The target is a predicted transcription regulator of the Lrp/AsnC family.

Target sequence: MVTAFILMVTAAGKEREVMEKLLAMPEVKEAYVVYGEYDLVVKVETETLKDLDQFITEKIRRMPEIQMTSTMIAI

Starting nanobody, numbered sequentially along its chain: QVQLAESGGGLVQPGGSLRLSCSASGGIFGIERMGWYRQAPGKQRELVASIWDGPGEDTNYADSVKGRFTISRDNVEKRVYLEMNNLKPEDTAVYYCNALWLGRNYWGQGTQVTVSS

Every structure and binding outcome described here is computed rather than measured.

The first mutant is G103L, in the binder's CDR3, where Gly103 makes a backbone-to-backbone hydrogen bond with the target's Ala31. The predicted verdict on this variant is strongly detrimental. No reliable bound arrangement emerges, so there are no new contacts to inspect. One possibility is that a glycine lying so close to the target's strand is hard to replace without disturbing the loop.

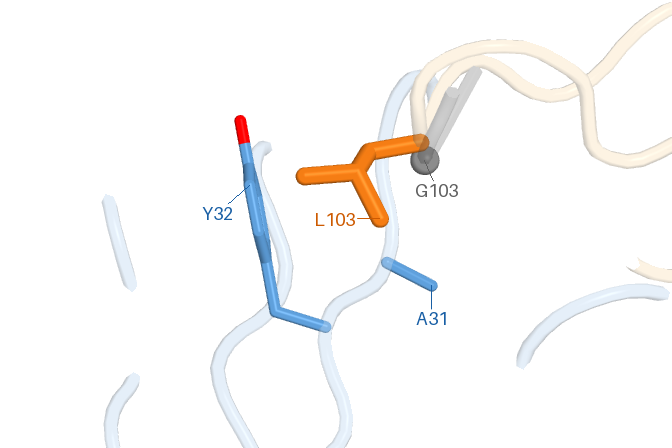
G103L near target Ala31 and Tyr32, with the old side chain in gray, the new one in orange and target residues in blue. These views use one predicted model apiece and draw its polar contacts as dashes; the text goes by what most predictions agree on, which may be fewer bonds.

S50Y changes a CDR2 serine that hydrogen-bonds to Glu20, on the target's helix. For this substitution, the computed binding verdict is very unfavorable. The mutant cannot be placed on the target with confidence, perhaps because a tyrosine ring is too large for the space beside Glu20. The starting design remains the current lead.

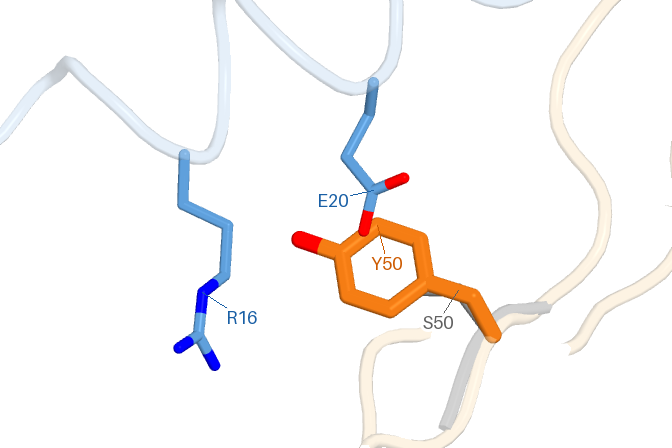
S50Y laid onto the earlier design's pose, with target Arg16 and Glu20.

R33Y replaces a CDR1 arginine that forms a salt bridge with target Glu20 and rests against Leu23. Predicted binding improves, and this mutant becomes the current lead. Tyr33 gives up the salt bridge but lies against both Glu20 and Leu23. A fairly rigid ring may cover this part of the helix better than a flexible, charged chain does.

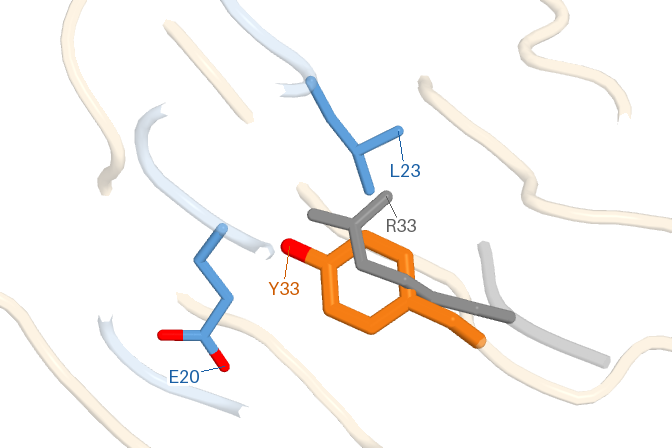
R33Y beside target Glu20 and Leu23.

W52D/L100Y/R104Y alters two loops. In CDR2, Trp52 contacts target Arg16, Met19 and Glu20 and hydrogen-bonds to that glutamate; in CDR3, Leu100 meets target Leu23 and Arg104 meets Glu30. The binder carrying these substitutions is predicted to fall far short of the current lead, and its position on the target is uncertain. An aspartate near Glu20 could be repelled, but its effect cannot be separated from those of the tyrosines.

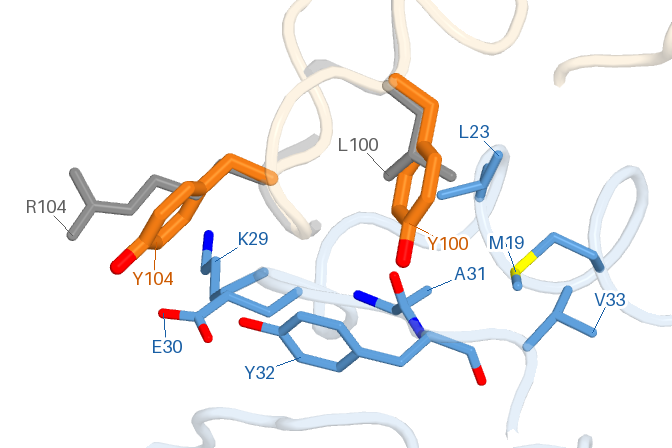
L100Y and R104Y laid onto the earlier pose, with target Met19, Leu23 and Lys29 through Val33.

R104K exchanges the binder arginine lying against target Glu30 for another basic residue. Introduce it and you get essentially no shift in predicted binding. Lys104 also rests against Glu30, which suggests that either long, positive side chain serves here. The current lead keeps Arg104.

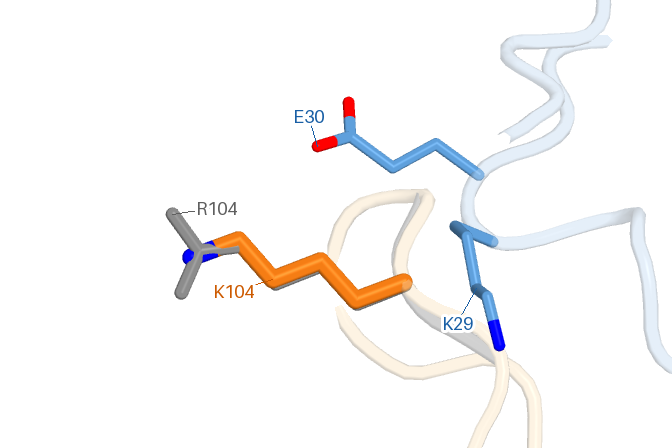
R104K beside target Lys29 and Glu30.

S50T adds a methyl group to the binder serine that hydrogen-bonds to target Glu20. This substitution is expected to weaken the complex. Thr50 keeps the hydrogen bond and also presses against Glu20, so the added contact brings no benefit. The site may be too tight to hold a branched side chain comfortably.

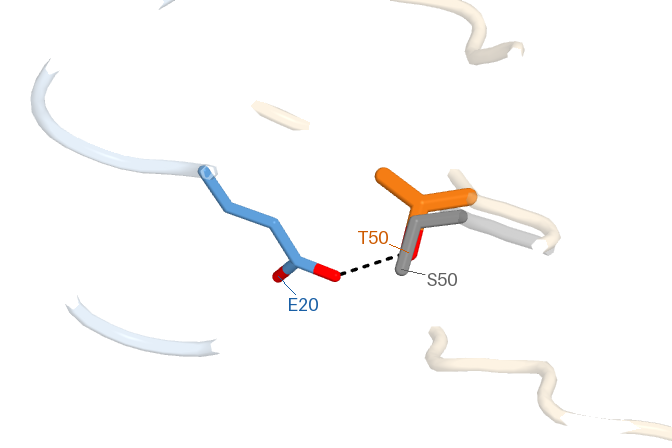
S50T beside target Glu20.

S50I puts a hydrocarbon side chain in place of the same serine and its hydroxyl link to target Glu20. The prediction rates this variant as highly detrimental. Ile50 touches Glu20 without a hydrogen bond, and the binder's Tyr33 and Leu47 both lose their contact with that glutamate. Taken with threonine and tyrosine, this suggests that bulk is costly at position 50, especially when the hydrogen bond goes too.

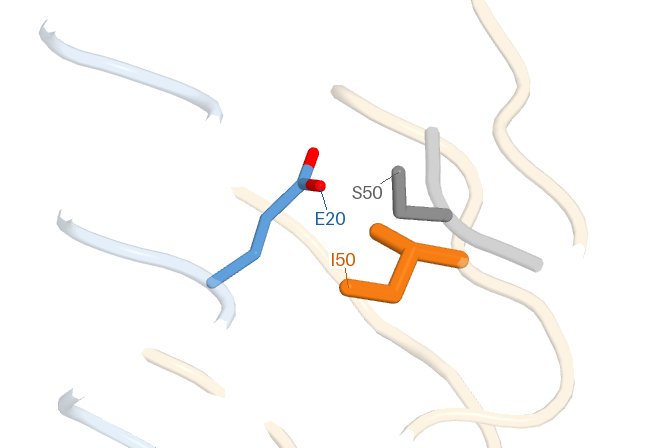
S50I beside target Glu20.

G103L returns, now in the binder containing Tyr33, where Gly103 still bonds to the backbone of target Ala31. The modelled binding verdict is very unfavorable. This time there is a structure to interpret: Leu103 keeps the backbone bond and reaches target Tyr32, while the binder's Leu100 loses contact with target Leu23. The new side chain may shift CDR3 away from a more useful hydrophobic contact.

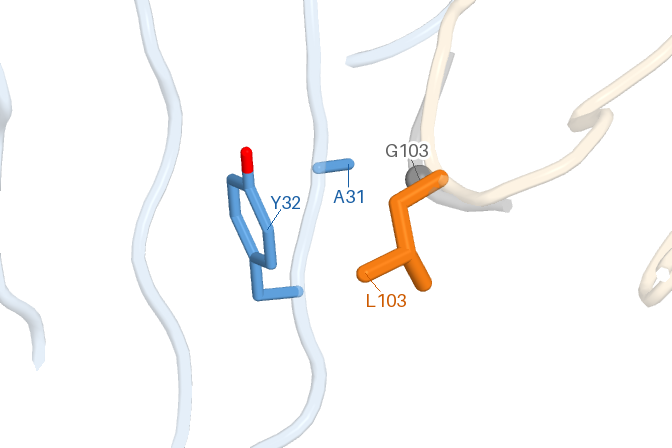
G103L with target Ala31 and Tyr32.

N105W replaces a CDR3 asparagine that hydrogen-bonds to the backbone of target Leu23 and Val28, nestles against Leu23 and Lys29, and pairs its own backbone with that of Lys29. Computed binding worsens sharply. Trp105 spreads over target Met19, Leu23, Glu30, Ala31 and Tyr32, and bonds to the Ala31 backbone. The binder's Tyr33 and Leu100 both leave Leu23, the former gaining contact with Met19 and a bond to Glu20, the latter reaching Tyr32, while Trp52 loses its bond to Glu20. The rearranged interface apparently cannot make up for the asparagine's precise backbone bonds.

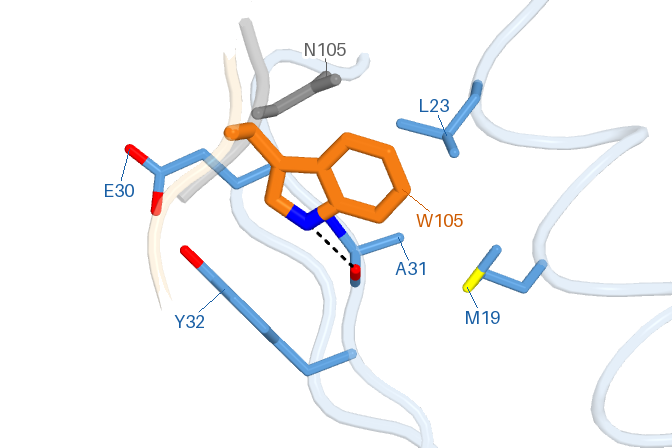
N105W, with the old binder laid onto the new pose, among target Met19, Leu23, Glu30, Ala31 and Tyr32.

In D58Y/G103F/R104N, the outgoing binder residues are Asp58 in CDR2, salt-bridged to target Arg16, Gly103, bonded to Ala31, and Arg104, resting on Glu30. This mutant is predicted to underperform the current lead. Tyr58 touches Arg16 without the charge pairing, and Asn104 only grazes Lys29 and Glu30. Phe103 keeps the backbone bond and meets target Tyr32, while the binder's Leu100 moves from Leu23 to Ala31. That echoes G103L, although the decline cannot be assigned to one substitution.

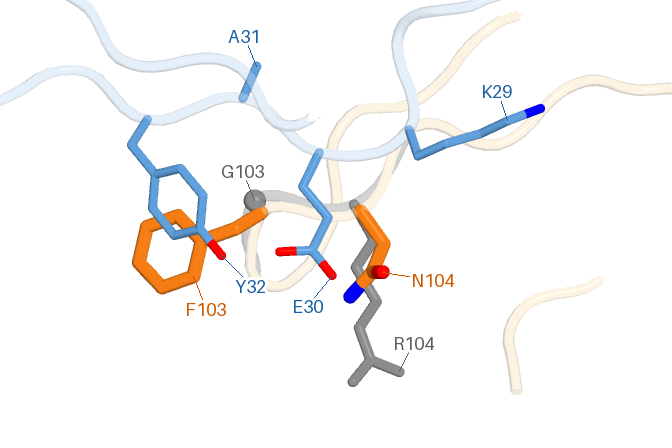
G103F and R104N with target Lys29, Glu30, Ala31 and Tyr32.

Y33E/S50D/L102E places acids at three binder positions: Tyr33, which covers target Glu20 and Leu23, Ser50, which bonds to Glu20, and Leu102 in CDR3, which just brushes Tyr32. Introduce them and the result is a steep decline in predicted binding. No dependable complex is found. Repulsion is a plausible cause, since two of the new carboxylates would sit near that of Glu20.

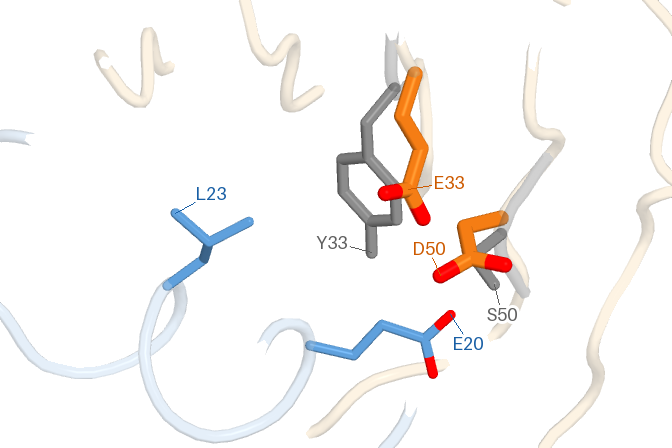
Y33E and S50D laid onto the earlier pose, with target Glu20 and Leu23.

L100F enlarges the CDR3 leucine that sits against target Leu23. It is expected to weaken the complex substantially. Phe100 still touches Leu23 and adds target Met19 and Ala31, but the binder's framework Leu47 loses its packing against Glu20, as does Asn105 against Lys29. The ring may act as a wedge, gaining local contact while loosening the fit elsewhere.

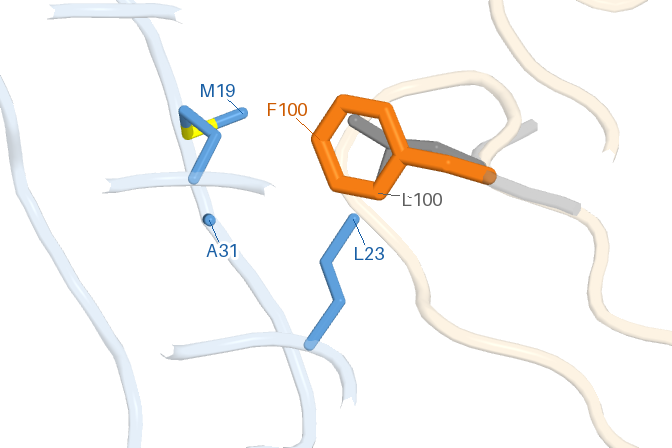
L100F among target Met19, Leu23 and Ala31.

F29S/G56D/W101D changes one residue in each CDR, none of which makes lasting contact with the target. The predicted verdict is beneficial, and this mutant, which retains Tyr33, becomes the current lead. The new residues have no consistent target partners either, so contacts do not explain the gain. Removing two aromatic side chains and adding negative charge might alter loop conformation or longer-range electrostatics, but no single substitution can be credited.

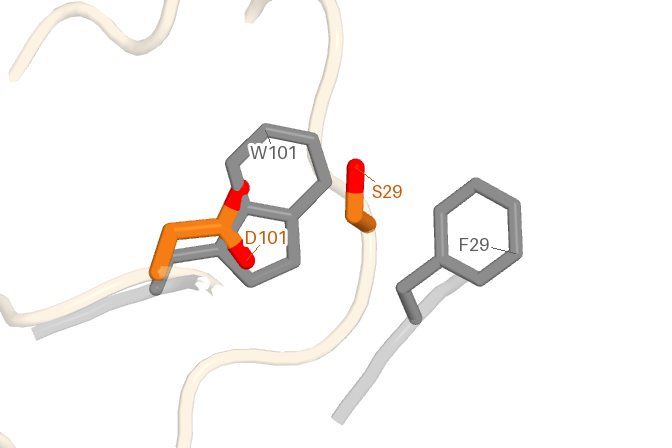
F29S and W101D, with no target residue close enough to be drawn.

S50E/W52Q/R104Y replaces the binder's Ser50 and Trp52, both hydrogen-bonded to target Glu20, and Arg104, which lies against Glu30. Trp52 also covers target Arg16 and Met19. For this combination, the computed binding verdict is strongly unfavorable, with no well-defined docking. A larger, acidic residue facing Glu20 would fit the earlier difficulties at position 50, though the other substitutions may contribute.

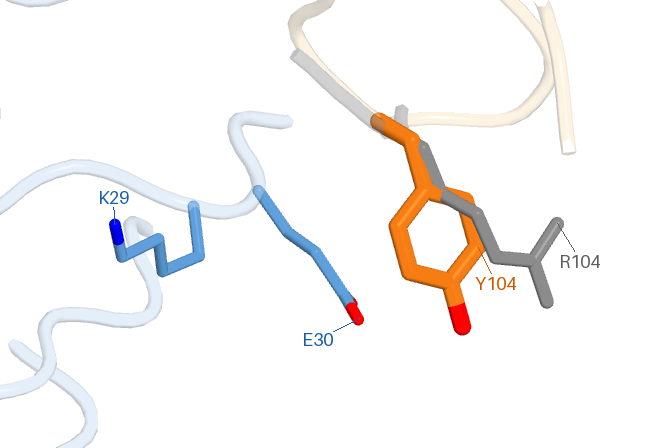
R104Y laid onto the earlier pose, with target Lys29 and Glu30.

L100S/G103L/R104P lies entirely in CDR3, at residues that meet target Leu23, Ala31 and Glu30, respectively. Modelled binding becomes much worse, and the binder's placement is unresolved. G103L has already fared poorly alone. In addition, serine removes hydrophobic surface, and proline may distort the stretch of backbone that pairs with the target's strand.

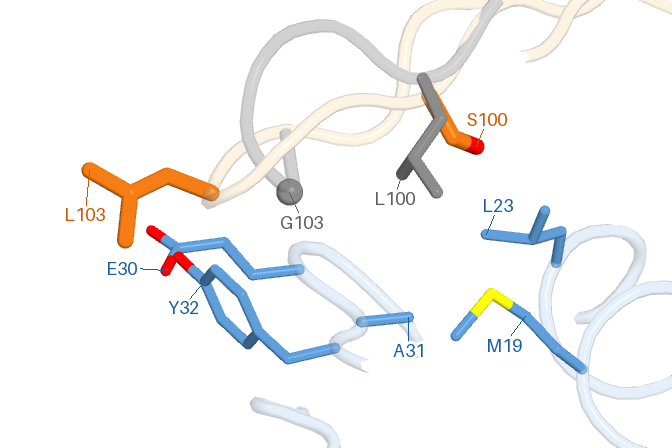
G103L and L100S laid onto the earlier pose, with target Met19, Leu23, Glu30, Ala31 and Tyr32.

W52H puts a smaller ring where the binder's tryptophan contacts target Arg16 and Met19 and bonds to Glu20. This mutant roughly matches the current lead in predicted binding. His52 retains only the Arg16 contact, but the binder's Tyr33 now touches Met19 and hydrogen-bonds to Glu20. The tyrosine seems to take over what the tryptophan gives up. The current lead keeps Trp52.

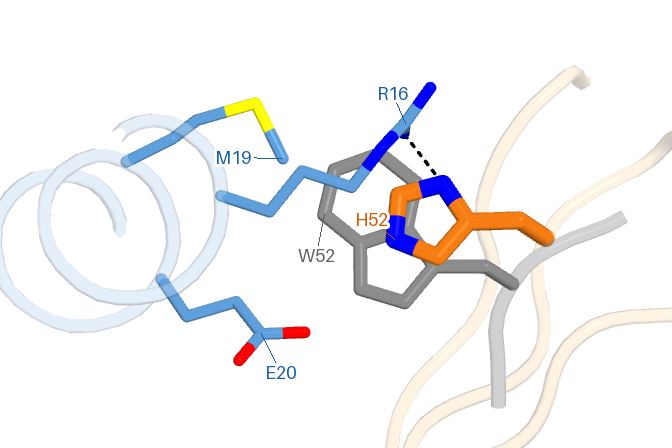
W52H with target Arg16, Met19 and Glu20.

Y33V/R104F/N105R changes the binder tyrosine over target Glu20 and Leu23, the arginine against Glu30, and the asparagine bonded to the backbone of Leu23, Val28 and Lys29. Make these substitutions and you get a large drop in expected binding. The modelled complex is too uncertain to read contacts from. Losing the asparagine's bonds is a reasonable suspect, given N105W, but this mutant does not isolate it.

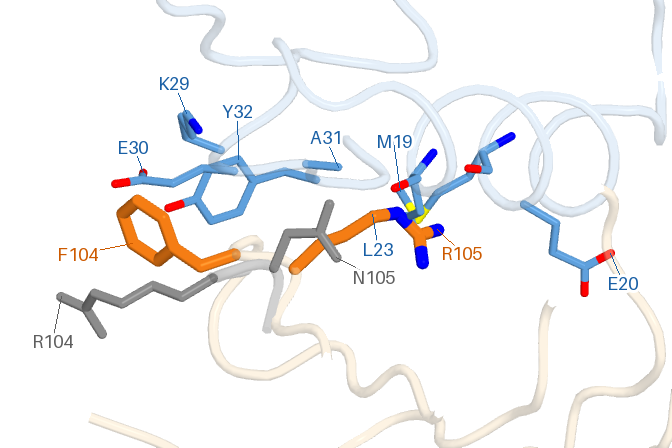
N105R and R104F laid onto the earlier pose, with target Met19, Glu20, Leu23 and Lys29 through Tyr32.

The best design overall carries F29S/R33Y/G56D/W101D. Its interface is modelled with confidence, and it is predicted to bind far better than the starting nanobody.

Final sequence: QVQLAESGGGLVQPGGSLRLSCSASGGISGIEYMGWYRQAPGKQRELVASIWDGPDEDTNYADSVKGRFTISRDNVEKRVYLEMNNLKPEDTAVYYCNALDLGRNYWGQGTQVTVSS

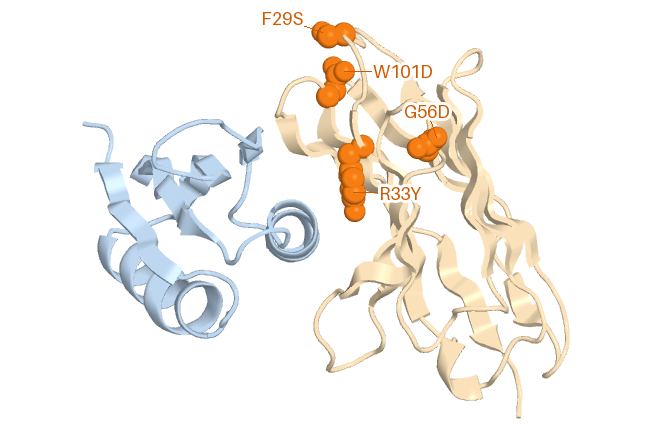
The whole final complex, with the target in pale blue, the binder in pale orange and side chains that differ from the start as orange spheres.

The predictions favor a binder that holds both the target's helix and its neighboring strand. On the helix, target Glu20 takes hydrogen bonds from binder Ser50, Trp52 and Asn60, and through its backbone from Tyr37, with Leu47 alongside. Position 50 does best as a small serine, position 33 prefers tyrosine to arginine, and position 52 accepts histidine as well as tryptophan. Binder Asp58 pairs with target Arg16, Tyr33 and Leu100 cover target Leu23, and the framework's Tyr37 and Trp107 cover target Ala24.

Along the strand, the predictions favor binder Gly103 and Asn105 for hydrogen bonding to the target's backbone, with either arginine or lysine at 104 against target Glu30. They argue against extra bulk at binder positions 50, 100, 103 and 105, even where it adds contacts. Acids facing Glu20 also look best avoided, though that evidence comes only from combined substitutions. Away from the contact surface, they favor the binder's polar Ser29, Asp56 and Asp101 as a group.